# Fitting a Helical Minibinder to a Ferredoxin Domain

A histidine, the only one in the target's sequence, sits on a strand in the binding site, among nonpolar side chains and several arginines. The target is a 2Fe-2S ferredoxin-type domain-containing protein from Actinomycetes, and the binder is a three-helix protein of 63 residues. All structures and binding outcomes here come from prediction rather than measurement.

Target sequence: MRVEPLGVTIEVSPGETLIEAAWREGFDWPTVCYGQAQCAVCHVRVLDGVENLAPPESEEGDAIRTLLGARAGRLGEIRLACRLEVTGGAVVEKRGVRRS

Starting binder: GYYEELLYIAMGAIRYVLREYGKKDKREAIRKLLMLRRWYLEDPYHRDAVELVDEALEEVRSQ

Modelled complex:
Amino acid sequence: MRVEPLGVTIEVSPGETLIEAAWREGFDWPTVCYGQAQCAVCHVRVLDGVENLAPPESEEGDAIRTLLGARAGRLGEIRLACRLEVTGGAVVEKRGVRRS
Amino acid sequence: GYYEELLYIAMGAIRYVLREYGKKDKREAIRKLLMLRRWYLEDPYHRDAVELVDEALEEVRSQ
């Protein structure tokens, strides 16, 4: 998984979410609820490789619809890093990611 | 466009902090709002959200 604009690669293990992998690799990822899918601060925009992302489960889908409403559909694919599992190469956009 | 949707996401995050912390733990609410403010300042696409955070900070501090 590549994260822009920072330009880092984060290796997301099977069963691990993107934000968990970021924490494990020593990145500070924007979040307020710390992975509870309630604040959407961890959200990413999928730039490439959407076919290599596990589809959202109902909790993530419900959170996106609740927090973004119909607006999510106008922006391409928005995902929550705290629920995003990866099956292959992909690129996401998330500003504010830093190495701790 | 995308930037308008980012503002709505920021509004949602601010509401979450106010709901979860605002009256229960003012210090933590202020700390979380300052974290959001930092992230929004660093992103040119979220600059309008900084003003919303500052409004929320004033609200918490006035209580």

At the start, binder helix 1 runs past the target's His43, Leu68 and Arg71 to a loop containing Val32 and Cys39. Helix 2 meets target Pro30, Val32 and Val41, and the loop after it lies against target Arg95.

## Mutant 1: I9L

I9L in the binder, when compared with the starting design, produces tighter predicted binding. On helix 1, Ile9 rests against target Ala40, His43 and Leu68. Leucine keeps the last two and exchanges Ala40 for Leu67. The side chains are the same size, but leucine branches farther from the backbone, which may help it reach the pair of leucines on the target's helix. Elsewhere, salt bridges to target Arg71 and Asp28 disappear. I9L is carried forward.

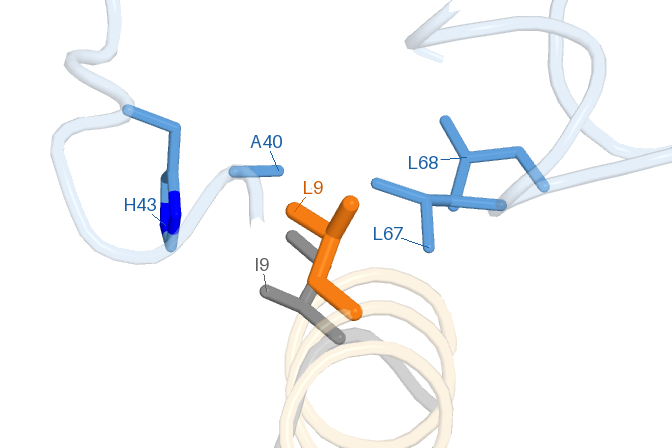
I9L beside target Ala40, His43, Leu67 and Leu68, with the old side chain gray, the new one orange and target residues blue. Each close-up shows one of several predicted models, with close polar atoms joined by dashes; the discussion ignores those that don't recur across predictions.

## Mutant 2: E5Y/L36Y

With E5Y/L36Y, predicted binding deteriorates sharply versus the best design so far. Beforehand, binder Glu5 on helix 1 touches target Leu75, and binder Leu36 on helix 2 fits against target Val32 and Val41. The mutant cannot be placed reliably on the target, so its contacts are unknown. A tyrosine may be too bulky beside the two valines, but either change could be responsible. Neither is kept.

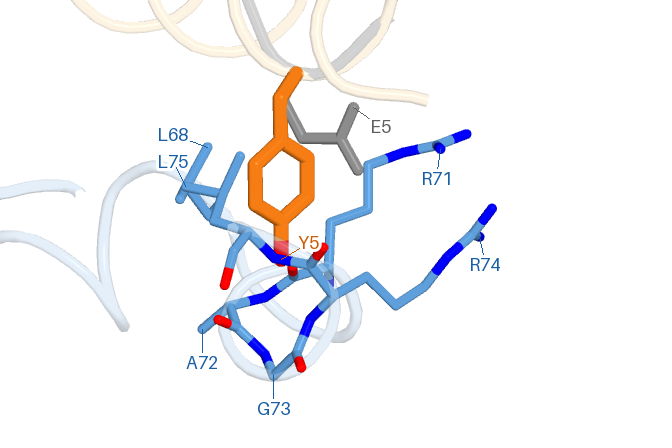
E5Y, laid onto the earlier design's pose, near target Leu68, Arg71, Arg74 and Leu75.

## Mutant 3: Y16V

Relative to the best design so far, Y16V weakens the modelled association with the target. Tyr16, on binder helix 1, spreads across target Val32, Cys33, Gln38 and Cys39, whereas valine reaches only Cys39. This loop surface appears to need a broad side chain that can cover several residues at once. Tyr16 stays.

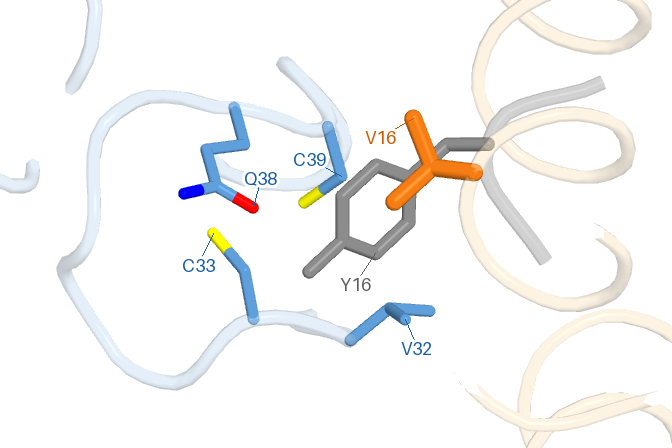
Y16V with target Val32, Cys33, Gln38 and Cys39.

## Mutant 4: L9I/V50A

Here L9I/V50A is examined, and predicted binding is diminished by it. Returning binder position 9 to isoleucine preserves contact with target His43 and Leu68 but gives up Leu67, in agreement with mutant 1. Position 50, on binder helix 3, has no lasting target contact in either form, although alanine could loosen the binder's own packing. Both changes are dropped.

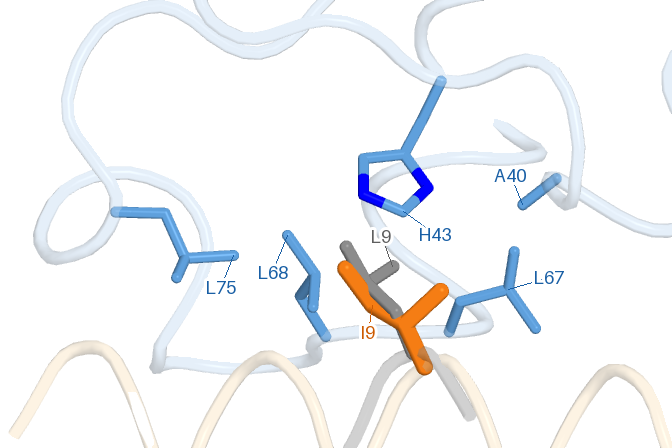
L9I with target Ala40, His43, Leu67, Leu68 and Leu75.

## Mutant 5: Y21F/W39Y

Y21F/W39Y, when compared with the best design so far, produces roughly equivalent predicted binding. Trp39 on binder helix 2 lies against target Pro30, Thr31 and Val41. Tyrosine trades Thr31 for Gly96 and forms a hydrogen bond to target Lys94, so new contacts may offset the smaller ring. Binder position 21, on helix 1, makes no consistent target contact with either side chain. The pair is not adopted.

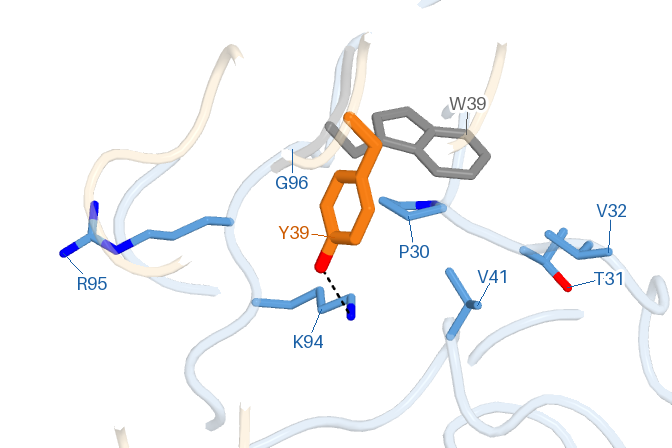
W39Y among target Pro30, Thr31, Val41, Lys94 and Gly96.

## Mutant 6: E5W/L6Q

With E5W/L6Q, computed binding deteriorates versus the best design so far. On binder helix 1, Trp5 meets target Leu68 and Ile78 in place of Leu75, while Gln6 only grazes target His43, which Leu6 had rested against. The added aromatic surface is not enough to make the pair favorable, though the loss cannot be assigned to one change. Both are discarded.

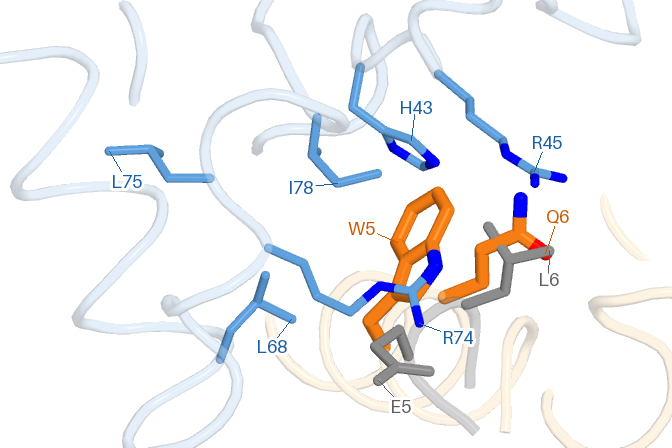
E5W/L6Q near target His43, Leu68, Leu75 and Ile78.

## Mutant 7: W39Y/H46Q

Relative to the best design so far, W39Y/H46Q greatly strengthens the predicted association. Binder Tyr39 retains tryptophan's contacts with target Pro30, Thr31 and Val41 and adds a hydrogen bond to the Thr31 backbone. Gln46, in the binder loop after helix 2, brushes target His43, where His46 had no stable partner. Binder Met35 also gains contact with target Val32, and a salt bridge to target Arg71 forms as one to Arg95 is lost.

A ring tipped with a hydroxyl plausibly suits a loop offering both nonpolar surface and exposed backbone. Yet the same tyrosine bonds differently in mutant 5, with no net gain, so the credit belongs to the pair. Both changes are carried forward.

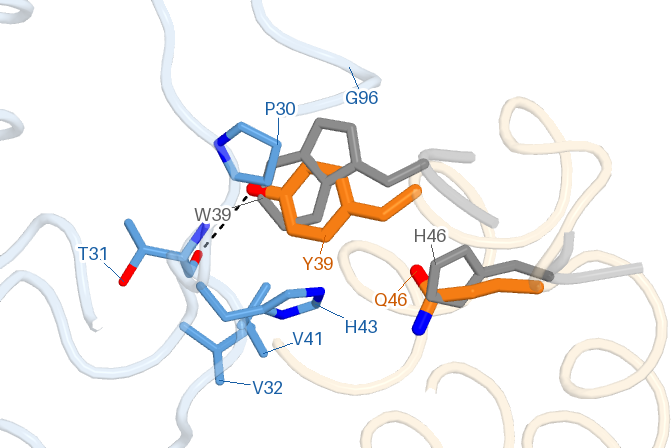
W39Y/H46Q with target Pro30, Thr31, Val41 and His43.

## Mutant 8: Y21F/K23R

Here Y21F/K23R is examined, and predicted binding is essentially unaffected. Both changes are conservative, and neither position on binder helix 1 engages the target steadily before or after. They are not retained.

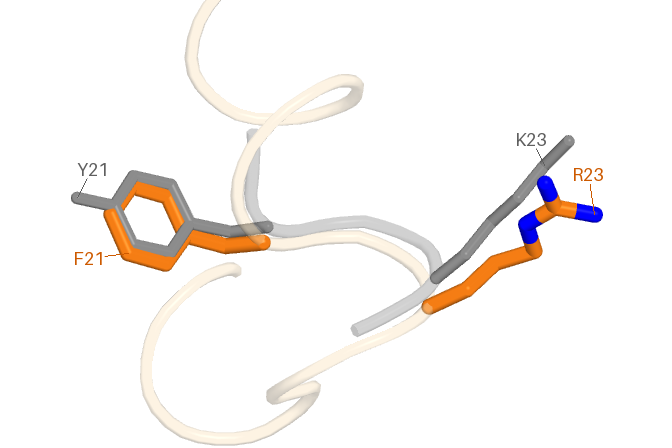
Y21F/K23R, with no target residue close enough to draw.

## Mutant 9: L6R

L6R, when compared with the best design so far, produces looser predicted binding. Binder Leu6 lies against target His43. Arginine gives up that contact and forms a salt bridge with target Glu93, but also comes close to the positive charge of target Arg45. Repulsion and lost packing probably outweigh the new ion pair, a reminder that a charge must suit all its neighbors. The change is rejected.

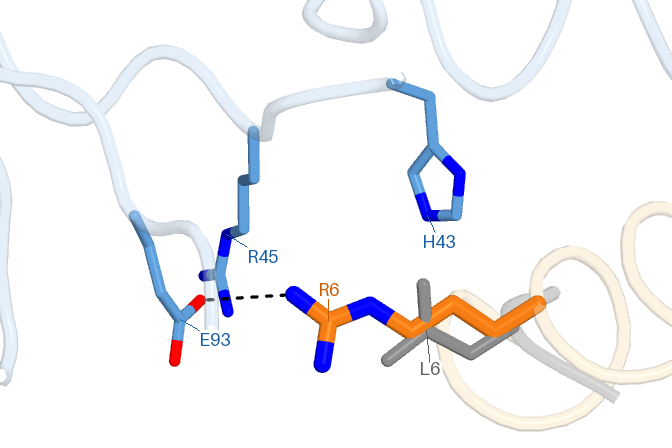
L6R with target His43, Arg45 and Glu93.

## Mutant 10: L6A/Y40F

With L6A/Y40F, predicted binding improves over the best design so far. Binder Ala6 no longer reaches target His43, and Phe40 on helix 2 loses tyrosine's glancing contact with target Val41. The gains appear elsewhere: binder Tyr2 now lies against target His43 and hydrogen-bonds to it, while binder Glu5 leaves target Arg71 and Leu75 and meets Leu68.

A smaller residue at position 6 may make room for Tyr2, although a contribution from Y40F cannot be excluded. Both changes are carried forward.

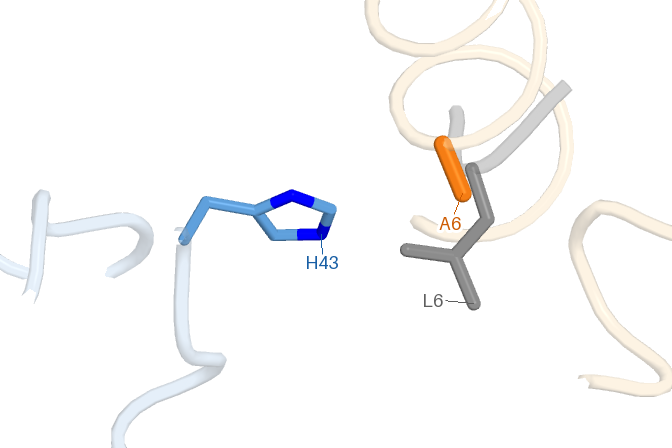
L6A beside target His43.

## Mutant 11: E5G/L9F

Relative to the best design so far, E5G/L9F weakens the modelled association. Binder Phe9 keeps all of leucine's partners and adds target Ala40. Gly5, however, loses glutamate's packing against target Leu68 and Ile78 and its hydrogen bond to the Gly73 backbone. Binder Tyr2 also lets go of target His43 and Arg45. Glycine may destabilize the start of helix 1, or the larger ring may displace it. Neither change is kept.

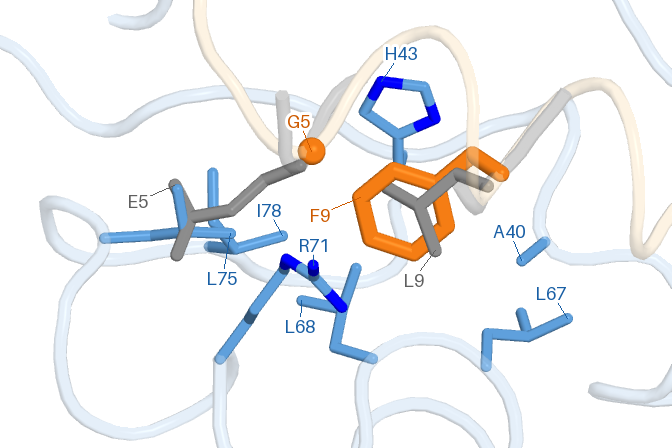
E5G/L9F among target Ala40, His43, Leu67, Leu68 and Ile78.

## Mutant 12: E20Q/L41K

Here E20Q/L41K is examined, and computed binding is about the same. Binder positions 20 and 41, on helices 1 and 2, have no regular target partners in either form. Hydrogen bonds from other binder residues to target Gly73 and Arg45 disappear, suggesting that neither is essential. The design stays as it is.

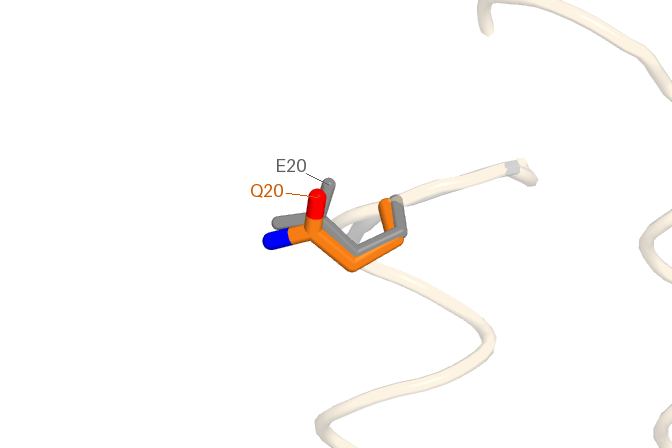
E20Q, with no target residue near enough to show.

## Mutant 13: K23R/E51P

K23R/E51P, when compared with the best design so far, produces looser predicted binding. Neither binder position holds a target contact, and the small shifts elsewhere do not explain the result. Because K23R is tolerated in mutant 8, suspicion falls on Pro51, which lacks the backbone amide hydrogen used in helical bonding and may distort helix 3. Both changes are dropped.

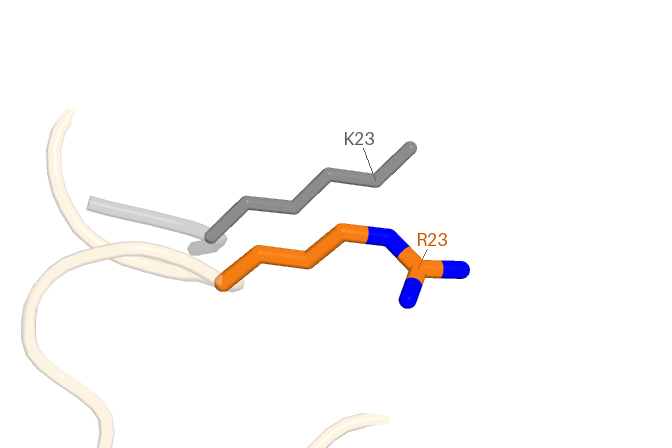
K23R, with no target residue within drawing distance.

## Mutant 14: A13T/L36M

With A13T/L36M, predicted binding deteriorates versus the best design so far. Ala13 on binder helix 1 only skims target Cys39 and Val41, and threonine makes fuller contact with Cys39. Binder Met36, however, keeps target Val32 but loses Val41. Binder Leu9 and Tyr16 also lose target Leu67 and Val32, respectively. Extra bulk at 13 may lift neighbors away, or methionine may fit the valines less well than leucine. The pair is set aside.

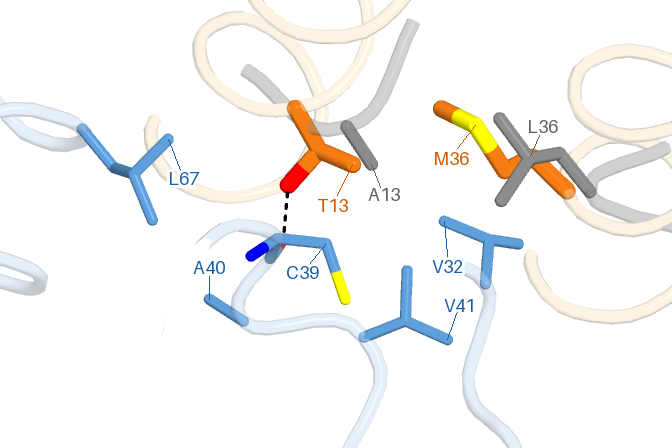
A13T/L36M with target Val32, Cys39, Ala40, Val41 and Leu67.

## Mutant 15: E42Q

Relative to the best design so far, E42Q does not appreciably alter the predicted association. Glu42, at the end of binder helix 2, forms a salt bridge with target Arg98, whereas neutral glutamine merely brushes target Arg95 and Gly96. The bridge seems to contribute little, as is common when water competes for both charges. Glu42 remains.

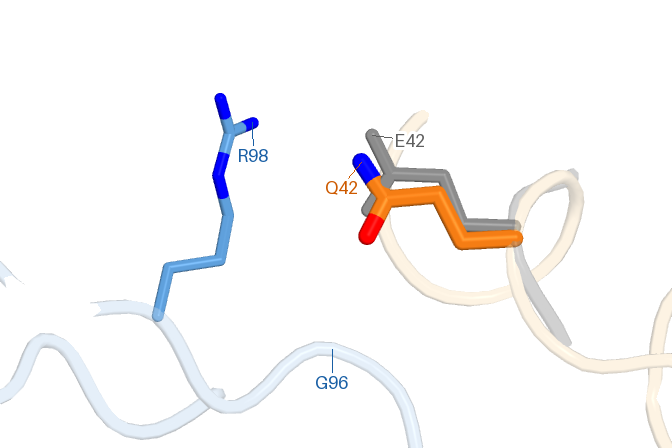
E42Q with target Gly96 and Arg98.

## Mutant 16: Y2Q/Y8I

Here Y2Q/Y8I is examined, and predicted binding is diminished by it. On binder helix 1, Tyr2 contacts target His43, Arg45 and Ile78, but glutamine retains only Arg45. Binder Ile8 touches target Leu68 and Arg71 but cannot make tyrosine's hydrogen bond to Arg71. Losing these rings and their hydrogen bonds probably explains the decline, though their shares are unresolved. Both tyrosines stay.

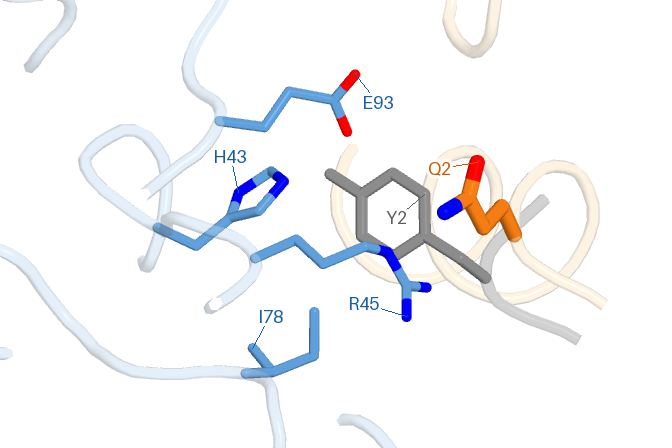
Y2Q with target His43, Arg45, Ile78 and Glu93.

## The resulting design

The best design overall is mutant 10, which carries L6A/I9L/W39Y/Y40F/H46Q. It is predicted to bind far better than the starting design, and its interface is modelled with confidence.

Final binder: GYYEEALYLAMGAIRYVLREYGKKDKREAIRKLLMLRRYFLEDPYQRDAVELVDEALEEVRSQ

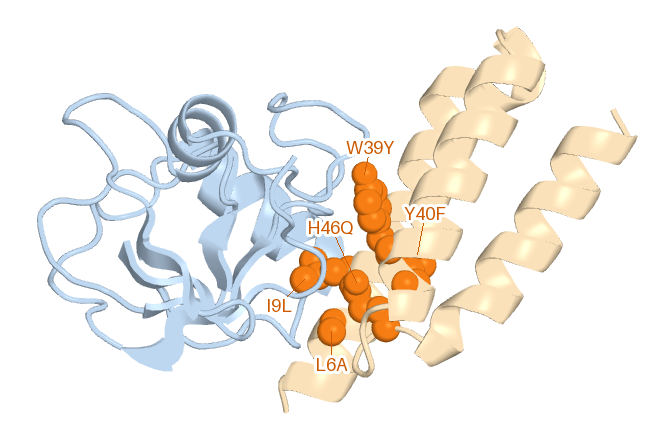
The final complex, with the target pale blue, the binder pale orange and side chains that differ from the start as orange spheres.

## What this target wants

On binder helix 1, the predictions favor leucine over isoleucine at position 9, against target His43, Leu67 and Leu68, and a broad ring at 16 over the target's cysteine-bearing loop. They also favor keeping tyrosines at 2 and 8, which hydrogen-bond to target His43 and Arg71, and a small residue at 6, tested together with Phe40.

On helix 2, they favor Leu36 against target Val32 and Val41, and Tyr39, paired with binder Gln46, reaching the backbone of target Thr31. The charge at binder position 42 appears dispensable, and positions 20, 21 and 41 tolerate the changes tried.

The predictions argue directly against arginine at 6 and valine at 16. Paired changes add more tentative warnings against glycine or large rings at 5, extra bulk at 13, replacing Leu36, and proline in helix 3.